# Side-chain replacements in a nanobody against a DUF6471 domain

The target is a DUF6471 domain-containing protein from Paraburkholderia caribensis, and the binder is a 117-residue nanobody. All structures and binding effects described here come from computation, not experiment.

Target sequence: MTKTSSSGNSSEYELTARLLLKKQLLEHKITYKELSARLARKGIQESPRTIAQKLMRGRFQMAFFLQCMRAIGVEKVTLQCVPIEEEEDGELVENQ

Starting nanobody: QVQLVESGGGLVQAGDSLRLSCAASGRTFRASSMGWFRQAPGKERERVASIHNLVGFIDYADSVKGRFTISRDNAKRTLYLQMNTLKPEDTAVYYCAARTWSGRDYWGQGTQVTVSS

Modelled complex:
């Protein structure tokens, strides 16, 4: 499957974190430049370049996510967590 | 093991619509992402559309934006690709794919779509 990120930074959890933040920004029509400006007005120094790097890696802290939500005016985020993987009936762990 | 089965391909004329279906197992349907890929003869396989199953983020290849729509039916464990305004250049074998949370990829066997002018 073709991933949406470059090789070397792709774990599915990092991708999920990136997409969570990216989706919020796209839904509110906030560019990285605008997010940077809004964060700065709240005393948080993050350049547009640094924001882009954080999203690319998907390793930003949850605290940064919350700061972004406050900056764009989002008070509630509902998150469905990663499903617990289980073996299907009759399926064994055959592949590594 | 068969984890994904595509259906709905066929021969159609330019301008027609076609809907592809991908029946998934519980494992592949609960994967981190699912998508549609296609491969025309003599060409490399290319991504057509993908959806992140948890976040719902959808991405399309530029060549299909505005014409194709990916969707999921949770009750039927089925991924769909609605293909409108089909063009001869859309002719390919279309594959359903899923990537698990551990990064393993599953592929269907493919379904042929042929669009005649």
């Amino acid at each position: 499957m073709t991933k949406t990120s470059s090789s070397g930074n792709s774990s599915e959890y990092e991708l999920t974190a990136r997409l969570l933040l990216k989706k919020q920004l796209l839904e509110h029509k906030i560019t990285y430049k605008e997010l940077s400006a809004r964060l700065a007005r709240k005393g948080i120094q993050e350049s547009p370049r640094t924001i882009a790097q954080k999203l690319m890696r998907g390793r930003f802290q949850m605290a940064f996510f919350l700061q972004c939500m406050r900056a764009i005016g989002v008070e509630k985020v509902t998150l469905q967590c990663v499903p617990i993987e289980e073996e299907e009936d009759g399926e064994l762990v055959e592949n590594q | 093991q068969v984890q994904l089965v595509e259906s709905g391909g066929g021969l159609v004329q330019a301008g027609d619509s076609l809907r592809l279906s991908c029946a998934a197992s519980g494992r592949t349907f609960r994967a981190s992402s699912m998508g549609w890929f296609r491969q025309a003869p003599g060409k490399e396989r290319e991504r057509v559309a993908s959806i992140h199953n948890l976040v719902g983020f959808i991405d399309y290849a530029d060549s299909v934006k505005g014409r194709f729509t990916i969707s999921r039916d949770n009750a039927k464990r089925t991924l769909y690709l609605q293909m409108n305004t089909l063009k001869p250049e859309d002719t390919a074998v279309y594959y359903c794919a899923a990537r698990t949370w551990s990064g393993r990829d599953y592929w269907g066997q493919g379904t042929q779509v042929t669009v005649s002018s």

Numbering runs sequentially along each chain, without an antibody numbering scheme. The nanobody's CDR2 loop lies against a target helix, where His52, Val55 and Phe57 together cover the target's Thr16, Leu19, Leu20, Lys22, Lys23 and Leu26. Beside them, the binder's Leu54 meets the target loop spanning Gln80 to Val82. From CDR3, Trp101 bridges that helix and loop. From CDR1, Ser32 hydrogen-bonds to target Glu12, Arg30 rests on target Pro83, and Arg27 forms a salt bridge with target Glu87.

Each mutant is built on, and compared with, the best design so far, called the template. Replacements are always in the binder.

## 1. Leu54Met

In CDR2, Leu54 packs against the target's Gln80, Cys81 and Val82. For the Leu54Met mutant, we'd expect binding to be stronger than the template's.

The pose shifts, and Met54 contacts target Thr16, Leu79 and Cys81 while forming a backbone-to-backbone hydrogen bond with Gln80. A flexible, unbranched side chain probably fits between helix and loop more easily, letting the backbones meet. Met54 is carried forward.

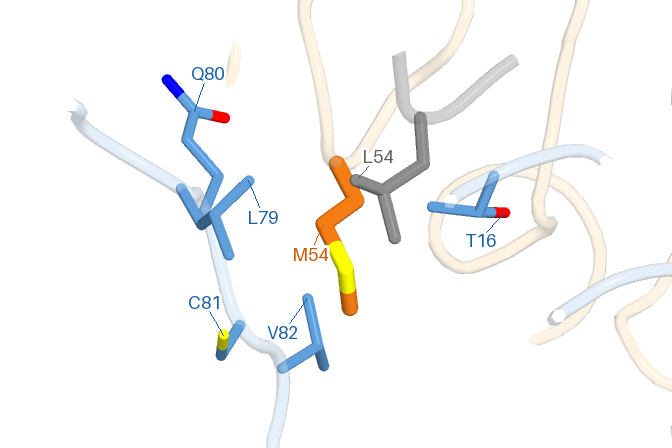
Leu54Met beside target Thr16 and Leu79 to Val82, with the old side chain gray, the new one orange and target residues blue. Only one of the repeated predictions is pictured each time, with dashes for its possible hydrogen bonds; the description keeps to bonds found in a majority of the models.

## 2. His52Asn and Met54Phe

His52 hydrogen-bonds to target Thr16 and packs on Thr16 and Leu19, while Met54 sits between helix and loop. With His52Asn and Met54Phe, predicted affinity falls sharply.

Asn52 keeps the hydrogen bond and Phe54 keeps methionine's partners, although the binder's Val55 trades packing on target Lys23 for Leu19. These contacts hardly explain so large a loss. A rigid ring may fit poorly, but this mutant alone cannot separate the replacements.

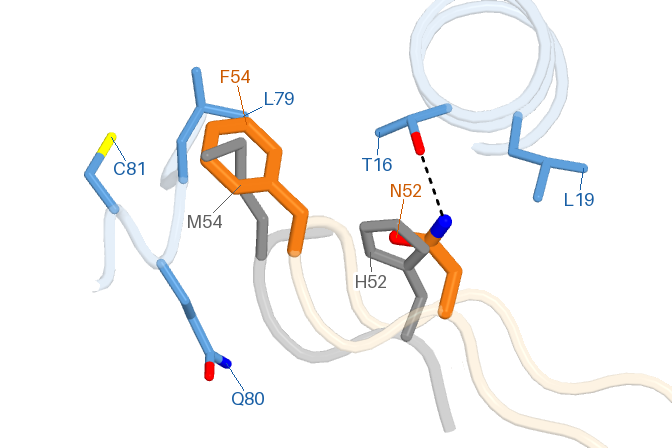
His52Asn and Met54Phe with target Thr16, Leu19, Leu79, Gln80 and Cys81.

## 3. Arg104Tyr and Tyr106Gln

Neither Arg104 nor Tyr106, both in CDR3, touches the target consistently. Against the template, the Arg104Tyr and Tyr106Gln mutant has much lower predicted affinity.

No reliable bound arrangement emerges, and direct contacts offer no explanation. One or both original residues may support the shape of CDR3, or arginine's charge may suit the target's acidic tail.

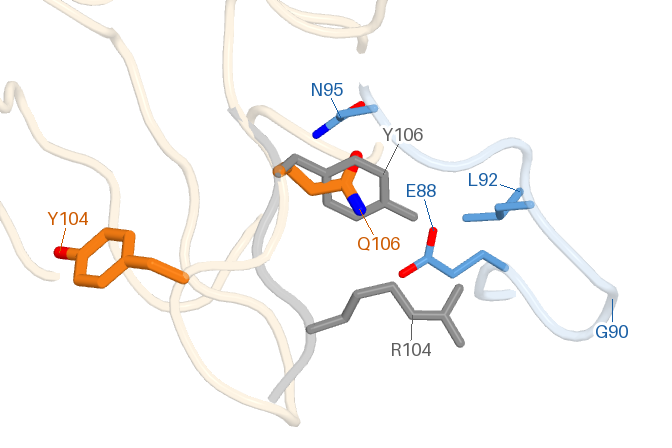
Arg104Tyr and Tyr106Gln overlaid on the template's pose, with target Glu88, Gly90, Leu92 and Asn95.

## 4. Ser32Ile

Ser32 in CDR1 hydrogen-bonds to target Glu12. For binding, Ser32Ile is predicted to be detrimental.

Ile32 touches Glu12 but cannot hydrogen-bond through its side chain, and the binder's Arg99 loses its contact with that glutamate. Replacing a hydroxyl with hydrocarbon probably leaves the carboxylate less well satisfied.

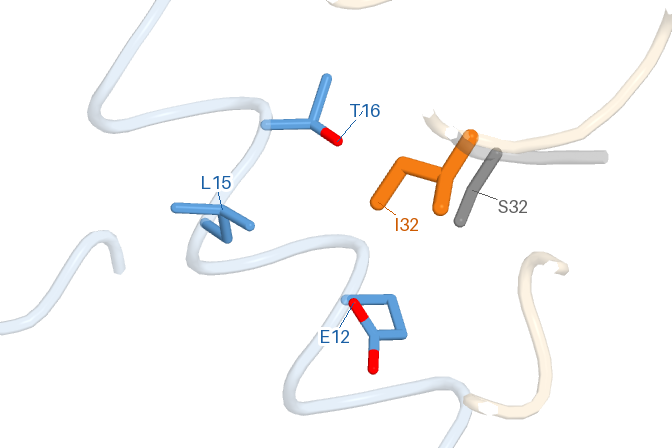
Ser32Ile with target Glu12, Leu15 and Thr16.

## 5. His52Asn

The template still has His52, which meets target Thr16 and Leu19. With His52Asn alone, we'd expect tighter binding than the template offers.

Asn52 retains the Thr16 hydrogen bond and the Leu19 contact, and the pose shifts. The smaller amide may supply the same bond with less crowding. This also points to Phe54, at least alongside Asn52, as the liability in mutant 2. Asn52 joins the template.

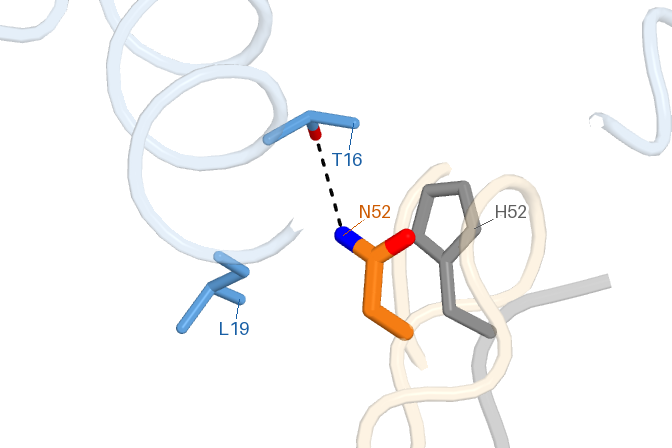
His52Asn with target Thr16 and Leu19.

## 6. Asn53Arg and Val55Thr

In CDR2, Asn53 only grazes target Gln80. Val55 packs against target Leu20 and Lys23, with a backbone hydrogen bond to the latter. Introducing Asn53Arg and Val55Thr lowers the modelled affinity.

Arg53 hydrogen-bonds to Gln80 and touches target Val82. However, Thr55 no longer packs on Lys23, and the binder's Met54 loses target Leu79. New polar contacts may not repay the lost nonpolar packing, though either replacement could be responsible.

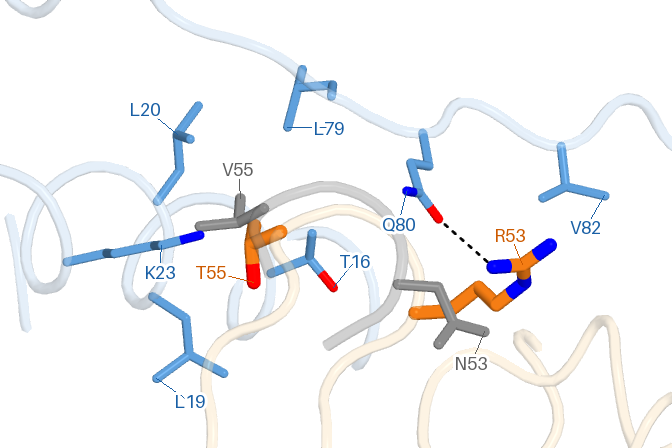
Asn53Arg and Val55Thr with target Thr16, Leu19, Leu20, Lys23, Leu79, Gln80 and Val82.

## 7. Phe57Lys and Gly103Leu

Phe57 in CDR2 lies across the target's Leu19, Lys22, Lys23 and Leu26, while Gly103 in CDR3 brushes Glu12. The Phe57Lys and Gly103Leu mutant's computed affinity is far below the template's.

The model finds no convincing pose. Lys57 would remove a ring from a hydrophobic patch and put positive charge near two target lysines. Leu103 could also strain a loop that needs glycine's flexibility, so the cause remains unassigned.

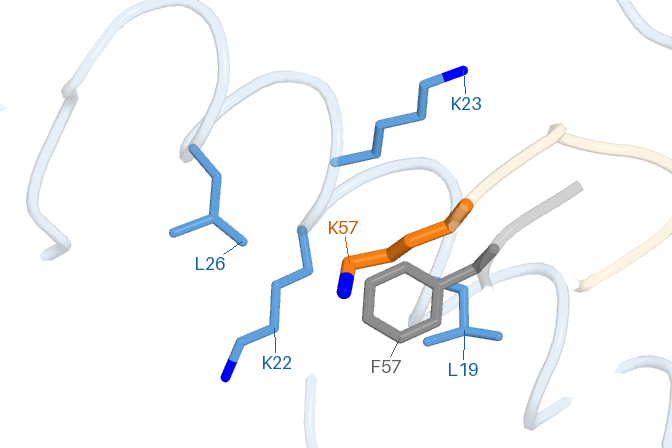
Phe57Lys with target Leu19, Lys22, Lys23 and Leu26.

## 8. Arg30Tyr and Met54Trp

In the current template, Arg30 in CDR1 packs on target Val82 and forms a salt bridge with Glu88. Met54 contacts target Thr16, Leu79 and Cys81. Together, Arg30Tyr and Met54Trp are predicted to impair binding.

Tyr30 covers target Val82 and Pro83 but gives up the salt bridge. Trp54 keeps the backbone bond to Gln80 and reaches Tyr13, yet loses Leu79. As in mutant 2, a ring at position 54 may be awkward, although Tyr30 could contribute.

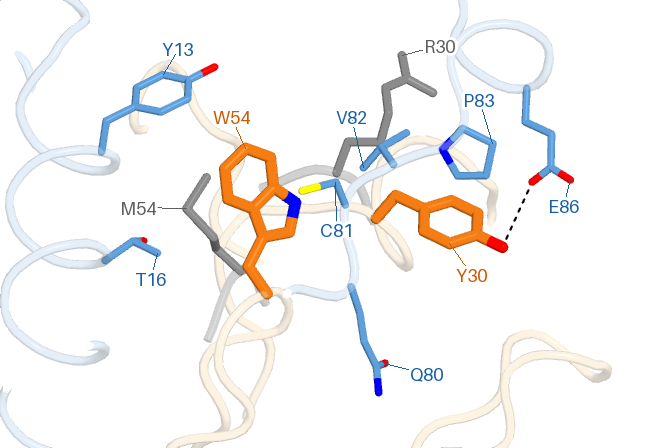
Arg30Tyr and Met54Trp with target Tyr13, Thr16, Gln80 to Pro83, and Glu86.

## 9. Phe57Trp

Phe57 rests on target Leu19, Lys22, Lys23 and Leu26. For Phe57Trp, we'd expect binding on par with the template's.

Trp57 touches the same residues. Either ring can apparently cover the leucines and the hydrocarbon stems of the lysines, and extra size adds no clear benefit. Phe57 stays.

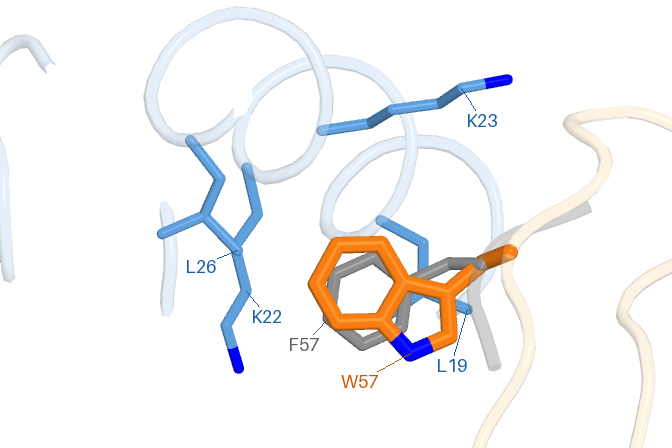
Phe57Trp with target Leu19, Lys22, Lys23 and Leu26.

## 10. Val55Asp

Val55 nestles against target Leu20 and Lys23. When Val55Asp is introduced, predicted affinity drops steeply.

The mutant has no dependable docked pose. A nearby lysine might seem to invite an acid, but aspartate would probably have to shed water against Leu20 without adequate compensation. A nonpolar preference here also fits the result with Thr55.

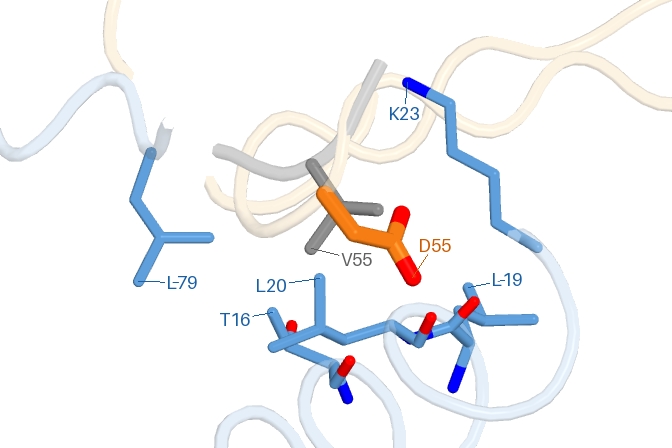
Val55Asp overlaid on the template's pose, with target Thr16, Leu19, Leu20, Lys23 and Leu79.

## 11. Arg30Trp and Asn53Ile

Arg30 contacts target Val82 and Glu88, while Asn53 lies just within reach of Gln80. The Arg30Trp and Asn53Ile mutant has higher predicted affinity than the template.

Trp30 spreads over target Gln80, Val82, Pro83 and Glu86, whereas Ile53 still only skims Gln80. The binder's framework Arg77 gains a salt bridge with Glu86, and Met54 loses target Cys81. The broad indole plausibly drives the gain, covering more surface than Tyr30 did, but neither replacement is tested alone. Both enter the template.

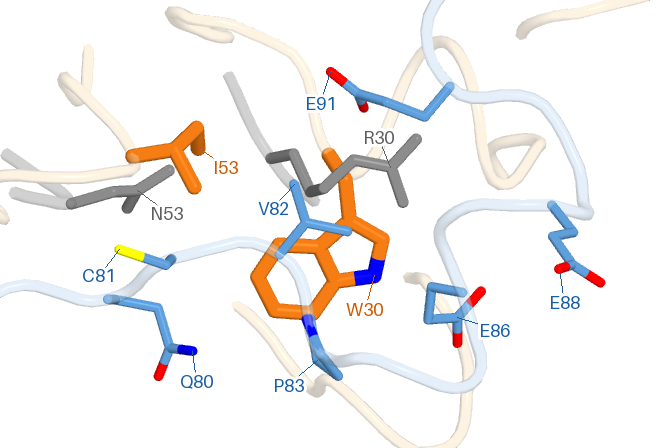
Arg30Trp and Asn53Ile with target Gln80 to Pro83, Glu86, Glu88 and Glu91.

## 12. Ala97Val

Ala97, at the base of CDR3, makes marginal contact with target Met1. For binding, Ala97Val is predicted to be neutral.

Val97 has no persistent target partner, suggesting that this position contributes little directly. Ala97 is retained.

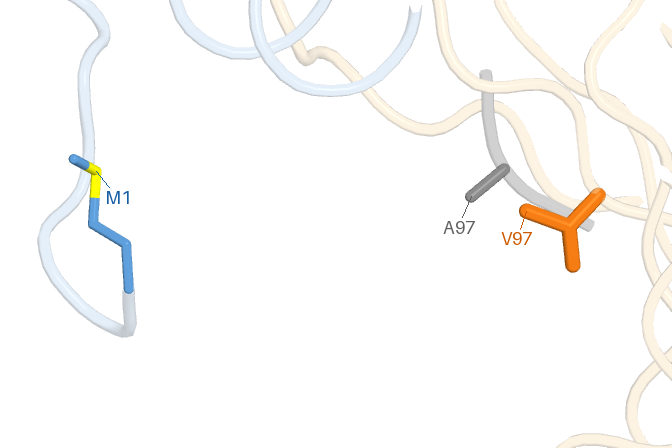
Ala97Val with target Met1.

## 13. Arg27Leu

Arg27 in CDR1 now hydrogen-bonds to the backbone of target Val93. We'd expect the Arg27Leu mutant to bind about as well as the template.

Leu27 packs against target Leu92 and Glu94 instead. The exchange may be even, or this end of the target may be too mobile for either contact to matter much. Arg27 remains.

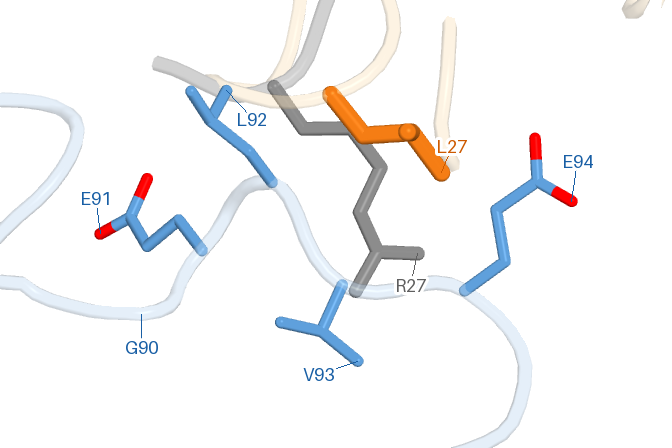
Arg27Leu with target Gly90 to Glu94.

## 14. Ser102Asn

Ser102 in CDR3 hydrogen-bonds to target Glu94. With Ser102Asn, modelled affinity holds steady.

Asn102 makes no lasting contact, so the bond seems dispensable, perhaps because water readily substitutes for it. The template keeps serine.

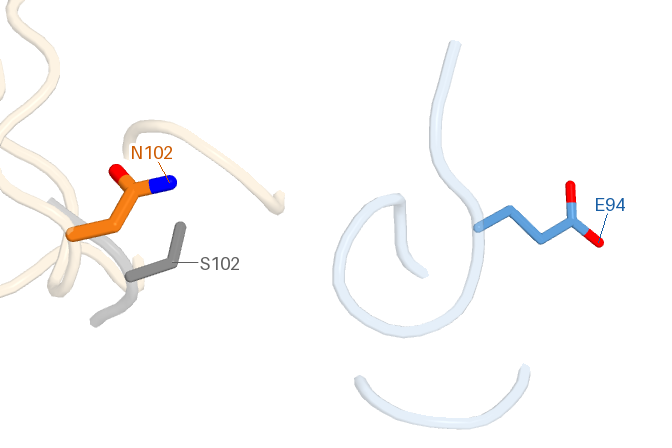
Ser102Asn with target Glu94.

## 15. Thr100Glu

Thr100 in CDR3 both packs against and hydrogen-bonds to target Glu94. The Thr100Glu mutant's predicted affinity is similar to the template's.

Glu100 loses Glu94 and only lightly touches target Glu12. Tolerance of an acid here again suggests that Glu94 is not an important anchor. Thr100 stays.

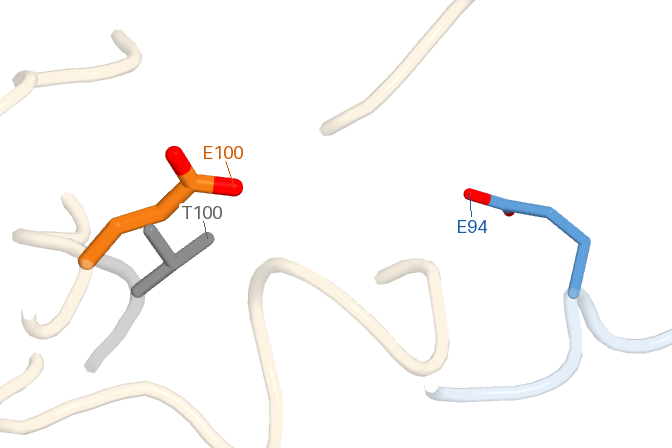
Thr100Glu with target Glu94.

## 16. Gly35Phe

Gly35, at the end of CDR1, scarcely contacts target Met1. Gly35Phe is computed to leave binding essentially unchanged.

Phe35 does pack against Met1, but a contact with a probably flexible chain end may be worth little. The replacement is not adopted.

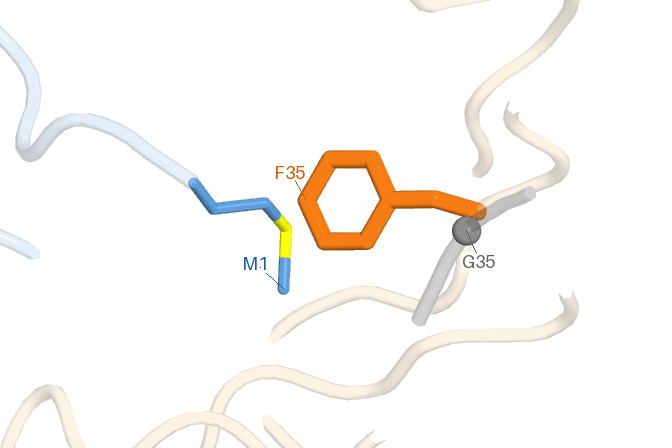
Gly35Phe with target Met1.

## The final design and the target's preferences

The best design is mutant 11, which carries Arg30Trp, His52Asn, Asn53Ile and Leu54Met. It has a confidently modelled interface and is predicted to bind far better than the starting nanobody.

Final nanobody: QVQLVESGGGLVQAGDSLRLSCAASGRTFWASSMGWFRQAPGKERERVASINIMVGFIDYADSVKGRFTISRDNAKRTLYLQMNTLKPEDTAVYYCAARTWSGRDYWGQGTQVTVSS

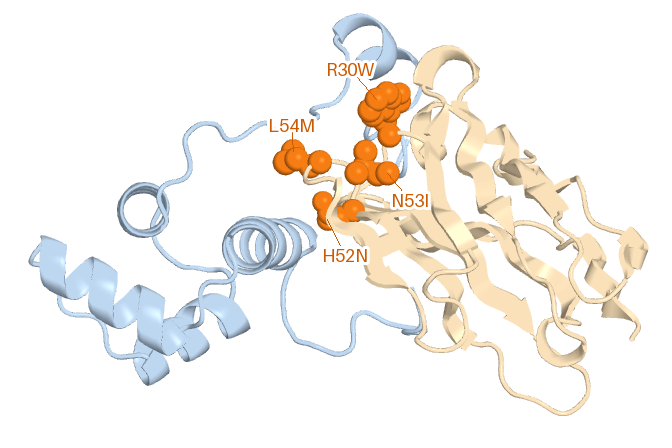
The whole final complex, with the target pale blue, the binder pale orange and side chains that differ from the start as orange spheres.

The predictions favor a CDR2 that fits closely against the target's helix and adjoining loop. That means a compact hydrogen-bonding asparagine at binder position 52 for target Thr16, and a flexible methionine at 54 that reaches Leu79 while its backbone pairs with Gln80. Position 55 suits a nonpolar valine against Leu20, and 57 accepts phenylalanine or tryptophan across Leu19, Lys22, Lys23 and Leu26.

In CDR1, they favor a small hydrogen-bonding residue at 32 for target Glu12, and tryptophan at 30 over Val82 and Pro83, supported only in combination with Ile53. The binder's Trp101 contacts target Glu12, Tyr13 and Thr16 in both the starting and final designs, but its importance is untested.

The clearest things to avoid are an acid at 55 and a bulky nonpolar residue at 32. Rings at 54, the Arg53 and Thr55 pair, the Lys57 and Leu103 pair, and the Tyr104 and Gln106 pair also warrant caution, though that evidence comes from double mutants. Adjusting contacts with the target's ends, around Met1 and Glu94, offers little predicted gain.